The target is a putative pterin-4-alpha-carbinolamine dehydratase from Modestobacter.

Target sequence: MARRILLNPDELSDALEELPEWAGDVHGIHRRVKGIDFRSAARCVTALADVAEELDHHPDVEISYGNLTVHLITHSVDGVTELDVEFARRADVHLDDAGETA

Starting nanobody, numbered sequentially along the chain: QVQLQESGGGLVQPGGSLRLSCAASGSIADFKAVGWYRQAPGKQREQVATIARNGETDYADSVKGRFTISRDNAKNTVYLQMNSLKPEDTAVYYCNAYWLDSSRNAVSSWGQGTQVTVSS

This is the structural model for those sequences.
């Protein structure tokens, strides 16, 4: 089970190699889906809510002018943790689907 | 530029205790996190314990309840108290610290390691 363990820069770099759609650093990681209408973005966020409940861990989300952006950081430790990476892995299923509807 | 030096390793019987120290050449108050890691022969390095700047700690499941990470900012030293040691705790133990430079880029440093051997 993924835990709230801070990743050092080397560990985060390794994790991001397995998450090619995600970018960022120890300040936070993010993925942006372009060319998505507002209703489709909202449906994707609803699907991400299931992931958030399963992990008891919640992303920061932006929907703006044809973009859906998901940001991950563990605010309590002001850094990226194993839990953020696990969220990203699960979120990719939904974000990949959303990107294909554009 | 920050250098880290581990000490306190050695040979100990199962059930015994050791206290590892990680001394930093600069102020540890600004580190974003300091962690203890270990690598047994033929295995990948694994995280053991972490202490964040705000004082929050976290532990690998295999050591939870037996190991305690702590720090002394005045001495620029982070400690790992290891109790109830088991043969599977045998490894080289490393400390790692990371912080943000003046451009807010993450920079990290690793120590050279200290050997812990738990043997009957």

Every structure and binding outcome here is computed rather than measured.

The first mutant is Y98H, in CDR3, where the binder's Tyr98 rests against target Asn8, Pro9 and Val26. It is a poorer predicted binder than the starting design, which remains the current lead. Histidine's smaller, more polar ring probably covers this largely nonpolar patch less well.

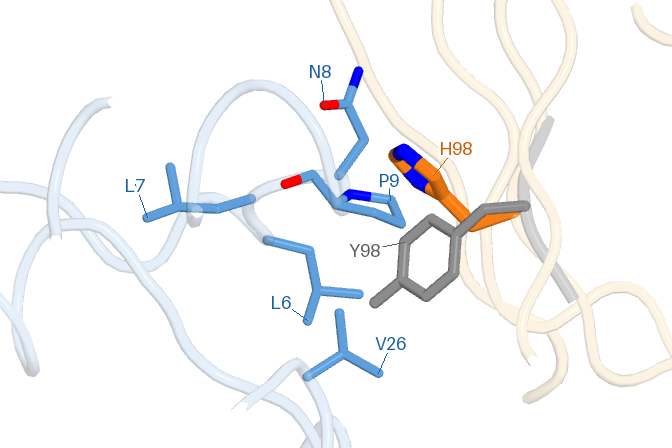
Y98H overlaid on the earlier pose near target Asn8, Pro9 and Val26, with the old side chain gray, the new one orange and target residues blue. Throughout, dashed lines are the polar contacts of just the one model drawn; the description keeps to bonds found in a majority of the models.

L100M+S108D changes two CDR3 residues, the leucine lying against target His27 and the serine against target Pro9. The pair is predicted to destabilize the complex. No reliable pose emerges, though an aspartate near the target's Asp10 could meet charge repulsion.

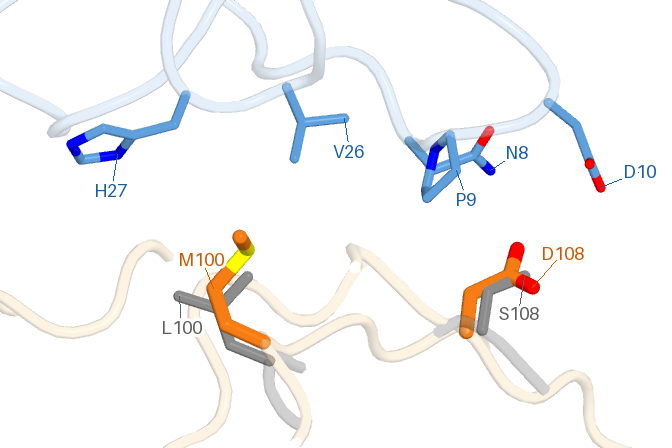
L100M+S108D with target Pro9, Asp10 and His27.

E56N+L100E alters the CDR2 glutamate that touches target Val77, along with the leucine on target His27. This too is a poorer predicted binder. Its placement is uncertain, but losing leucine's nonpolar surface may contribute.

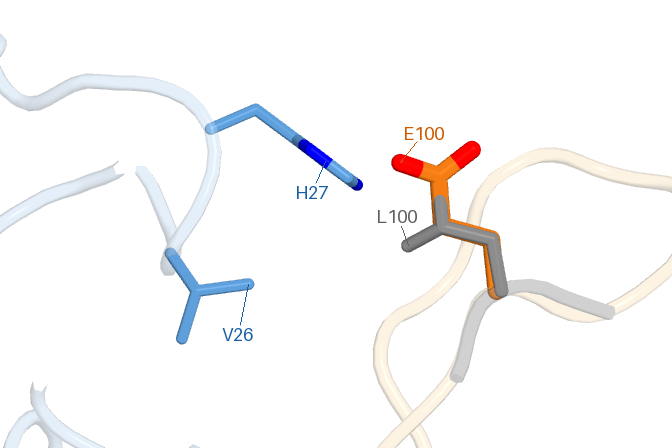
L100E beside target Val26 and His27.

K32G+T50I+N54D+E56R spans CDR1 and CDR2. The binder's Lys32 forms a salt bridge and a backbone hydrogen bond with target Asp78, while Thr50 grazes target Ile5 and Leu6. Binder Asn54 bonds to the backbone of target Ser76, and Glu56 meets target Val77. Together the mutations are predicted to destabilize the complex. With no dependable pose, none can be singled out.

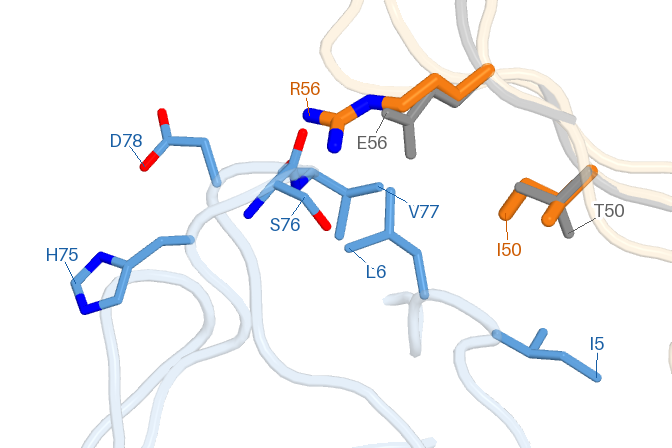
E56R and T50I overlaid on the earlier pose, near target Ile5, Leu6 and Val77.

N96L+S108A removes two polar groups from CDR3, where the asparagine hydrogen-bonds to target Asn8 and the serine touches target Pro9. The result is a poorer predicted binder. The geometry is unresolved, but leucine's side chain cannot make that hydrogen bond, a plausible cost.

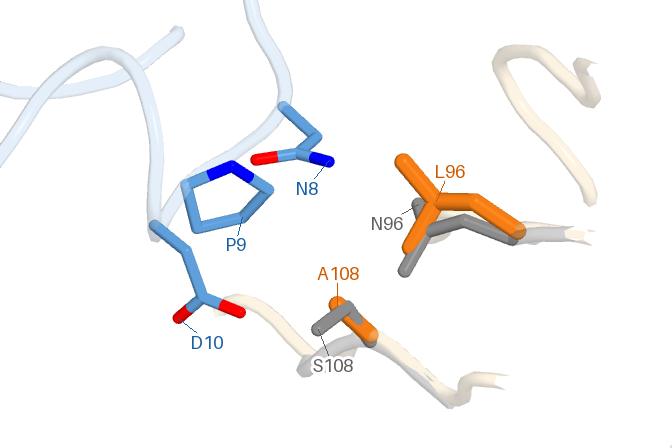
N96L+S108A overlaid on the earlier pose, with target Asn8, Pro9 and Asp10.

In A52E+N54Y+Y98R+L100N, the original alanine brushes target Leu6 and the asparagine bonds to the backbone of target Ser76. The tyrosine covers target Asn8, Pro9 and Val26, and the leucine meets target His27. The combination is predicted to destabilize the complex and is not carried forward. It cannot be placed with confidence, although making both CDR3 residues more polar may sacrifice useful packing.

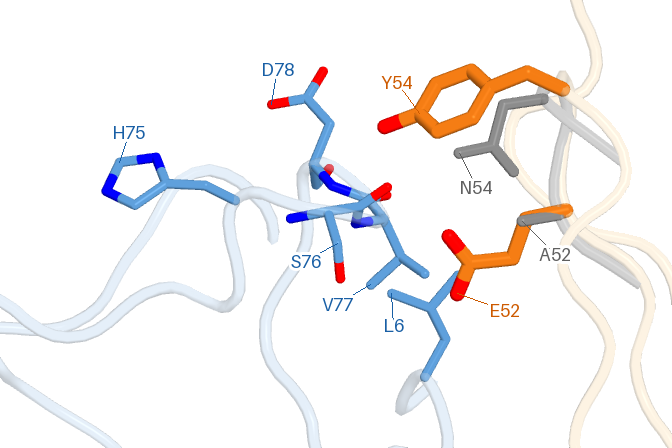
N54Y and A52E overlaid on the earlier pose, near target Leu6, Ser76 and Val77.

Y98W enlarges the ring over target Asn8, Pro9 and Val26. It is predicted to stabilize the complex and becomes the current lead. The tryptophan keeps all three contacts and also reaches target Leu6. Elsewhere, binder Arg104 gains a hydrogen bond to target His27, while binder Glu56 leaves target Val77. The broad indole probably buries more of the patch than a single ring can.

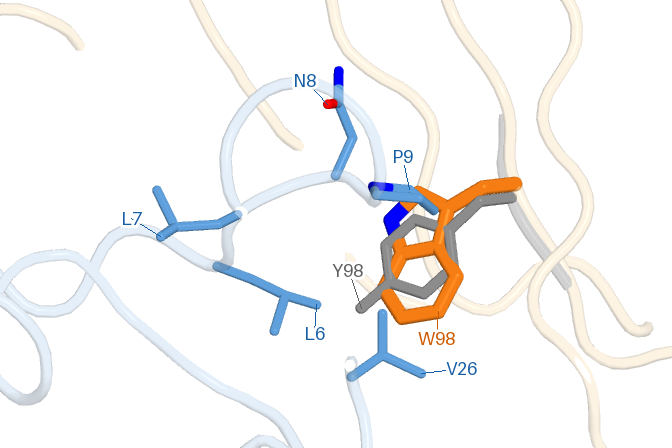
Y98W among target Leu6, Asn8, Pro9 and Val26.

Next comes T50R+Y59V+R104Y+S108K. In the current lead, Thr50 skims target Ile5, the backbone of Tyr59 bonds to target Arg3, Arg104 bonds to and packs against target His27, and Ser108 touches target Pro9. This mutant is a much poorer predicted binder. No convincing pose is found, but long, charged side chains at 50 and 108 might crowd the interface.

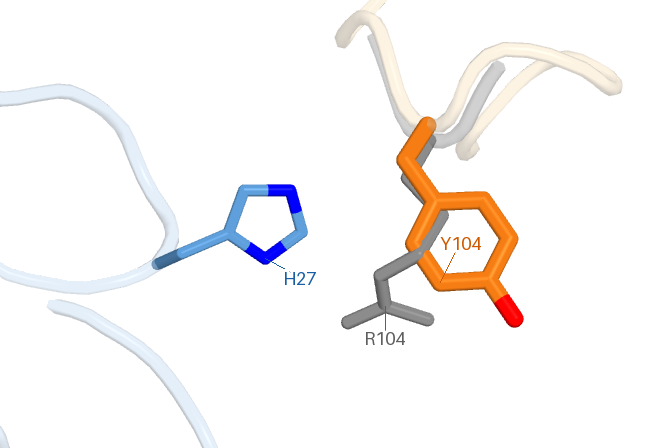
R104Y beside target His27.

D30S+K32L+D58G+S108Q removes three charges. Binder Asp30 has no steady partner, Lys32 pairs with target Asp78, Asp58 pairs with target Arg3 and touches target Ile5, and Ser108 meets target Pro9. The set is predicted to destabilize the complex markedly. Two salt bridges are necessarily gone, but without a trustworthy pose the cause remains open.

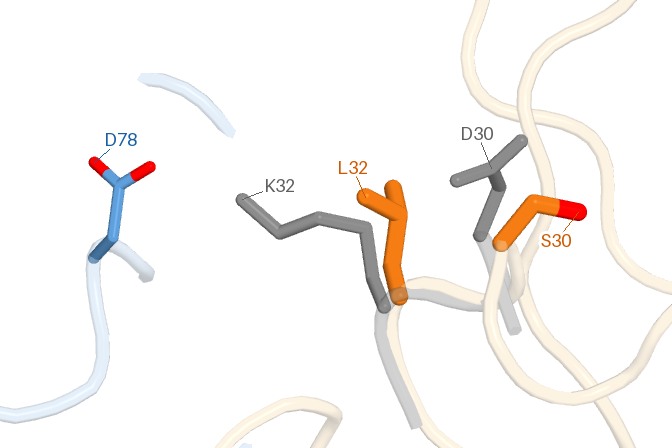
K32L and D30S overlaid on the earlier pose, with target Asp78.

W98Y+V107D replaces the indole on target Leu6, Asn8, Pro9 and Val26, plus a CDR3 valine with no regular target contact. It is a poorer predicted binder. Tyrosine touches the same four residues, the new aspartate finds no partner, and binder Asp58 adds packing and a backbone hydrogen bond with target Arg4. The contacts do not explain the loss, though it fits a preference for the larger ring.

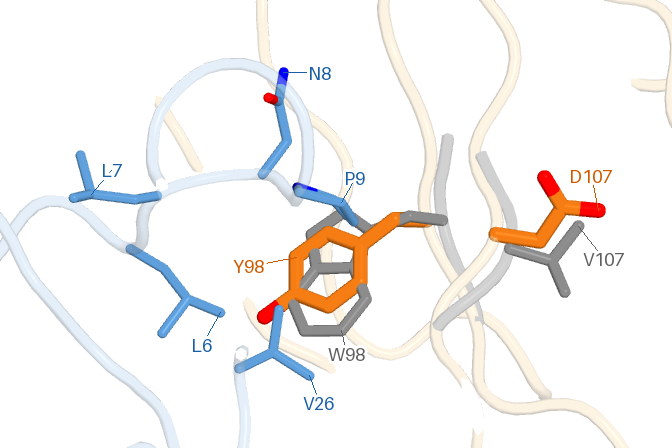
W98Y+V107D, with target Leu6, Asn8, Pro9 and Val26.

D30S+D58G takes out the unpartnered CDR1 aspartate and the CDR2 aspartate that engages target Arg3 and Ile5. The pair is predicted to stabilize the complex and joins Y98W in the current lead. The serine makes no steady contact, the glycine only grazes target Ile5, and binder Glu56 returns to target Val77. The salt bridge to Arg3 thus looks dispensable. Shedding negative charge may suit this acidic target, though neither mutation can be credited alone.

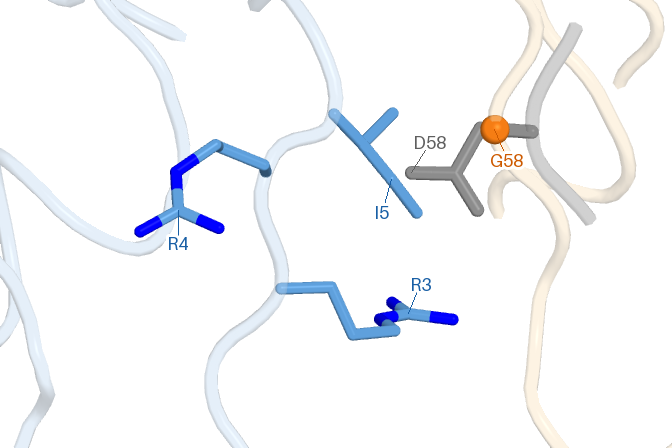
D58G near target Arg3, Arg4 and Ile5.

W98F puts a plain phenyl ring where the indole meets target Leu6, Asn8, Pro9 and Val26. The change is predicted to destabilize the complex. Phenylalanine trades target Leu6 for Leu7, and binder Arg104 loses packing and a hydrogen bond with target His27. New contacts from binder Gln47, Thr50 and Ala52 apparently do not compensate, again suggesting that ring size matters.

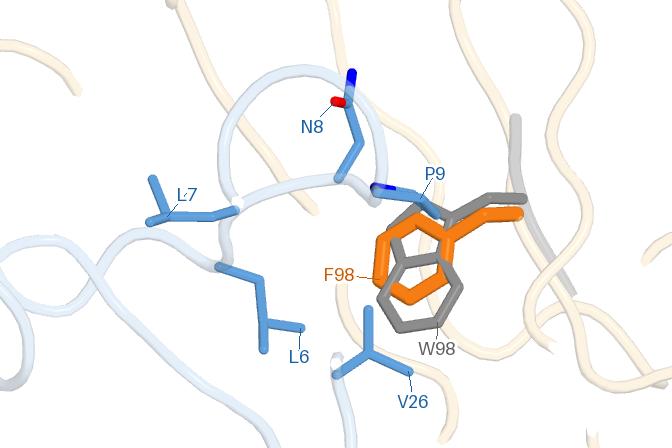
W98F with target Leu6, Leu7, Asn8, Pro9 and Val26.

K32L+E56G+N105R+S108N reaches all three CDRs. Beforehand, the lysine pairs with target Asp78, the glutamate touches target Val77, the asparagine has no steady partner, and the serine barely reaches target Pro9 and Asp10. The mutant is a better predicted binder, and all four mutations enter the current lead.

Binder Leu32 now lies against target His27 and binder Asn108 hydrogen-bonds to target Asp10. The glycine only brushes target Ser76 and Val77, and the arginine stays unengaged. Framework Gln47 gains hydrogen bonds to target Glu11 and the Leu6 backbone, while binder residues 96, 98 and 100 lose some packing. Better polar pairing with the target's acidic helix may account for the gain. Three mutations from the unfavorable D30S+K32L+D58G+S108Q set have now been accepted, casting suspicion on S108Q without isolating it.

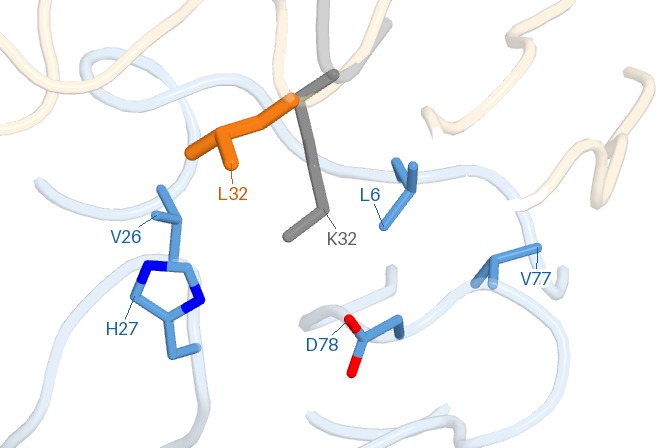
K32L with target Val26, His27 and Asp78.

A106P alters the CDR3 alanine that sits against target Pro9 and Val26. Predicted binding is essentially unchanged, and the current lead keeps alanine. Proline makes the same contacts, so either compact, nonpolar residue seems to serve.

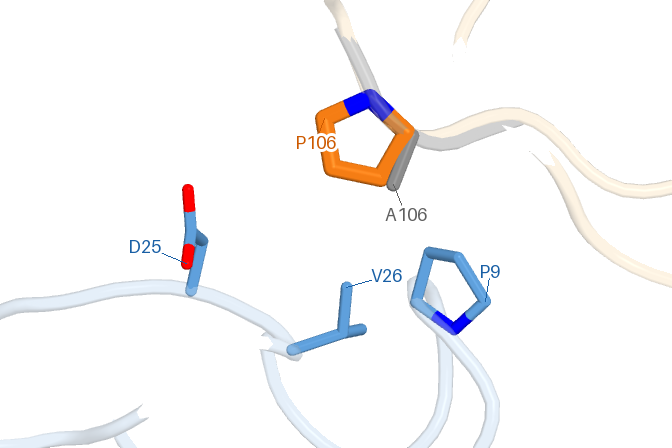
A106P beside target Pro9 and Val26.

G56E+N108I changes the glycine near target Ser76 and Val77 and the asparagine bonded to target Asp10. It is predicted to destabilize the complex severely. The glutamate packs against target Val77 and the isoleucine against target Asn8 and Pro9, but the bond to Asp10 is gone. Binder Leu100 regains target His27, while binder Gln47 and Ala106 lose packing with target Glu11 and Val26, respectively. Since earlier leads carried Glu56, the lost hydrogen bond is the likelier cause, though the restored negative charge could contribute.

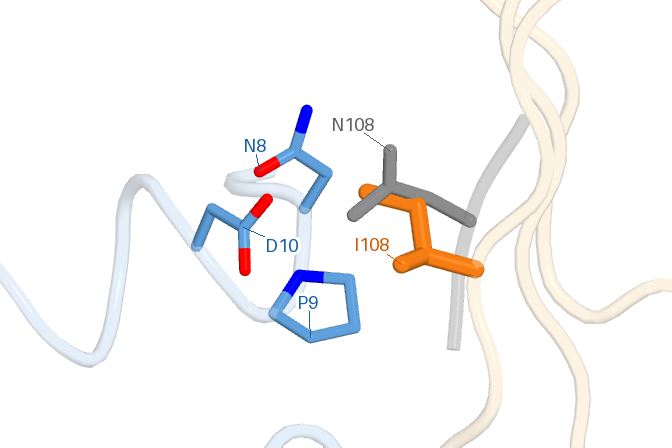
N108I with target Asn8, Pro9 and Asp10.

T57G+Y59H changes two peripheral CDR2 residues, the threonine skimming target Arg4 and Val77 and the tyrosine skimming target Arg3 and Ile5. This is a poorer predicted binder, and the current lead stands. Both replacements remain marginal, so the contacts offer little explanation. A second consecutive glycine may loosen the loop.

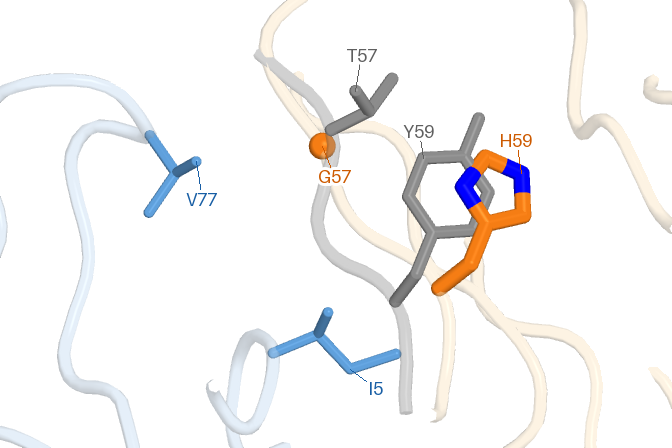
T57G+Y59H near target Ile5 and Val77.

The best design overall carries D30S+K32L+E56G+D58G+Y98W+N105R+S108N. It is a far better predicted binder than the start, with a moderately confident modelled interface.

Final sequence: QVQLQESGGGLVQPGGSLRLSCAASGSIASFLAVGWYRQAPGKQREQVATIARNGGTGYADSVKGRFTISRDNAKNTVYLQMNSLKPEDTAVYYCNAWWLDSSRRAVNSWGQGTQVTVSS

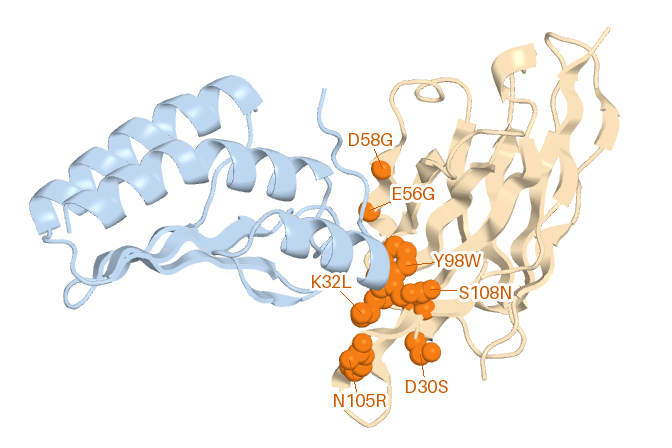
The whole final complex, with the target pale blue, the binder pale orange and side chains that differ from the start as orange spheres.

For this target, the predictions favor a large aromatic at binder position 98, with tryptophan spanning target Leu6 to Pro9. Around it they favor neutral hydrogen-bonding side chains: binder Asn96 to target Asn8, Tyr37 to target Asn8 and Glu11, Gln47 to target Glu11 and the Leu6 backbone, and Asn108 to target Asp10. Positions 37 and 47 were never varied. Compact binder residues complete the interface, with Thr50 on target Ile5 and Leu6, Ala52 and Asn54 by target Ser76 and Val77, and alanine or proline at 106 on target Pro9 and Val26. Leucine at 32 can cover target His27.

The salt bridges to target Arg3 and Asp78 appear expendable, and fewer acidic binder residues seem preferable. The predictions argue against smaller rings at 98 and, more tentatively because those mutations came in combination, against charged, long or nonpolar side chains at 108.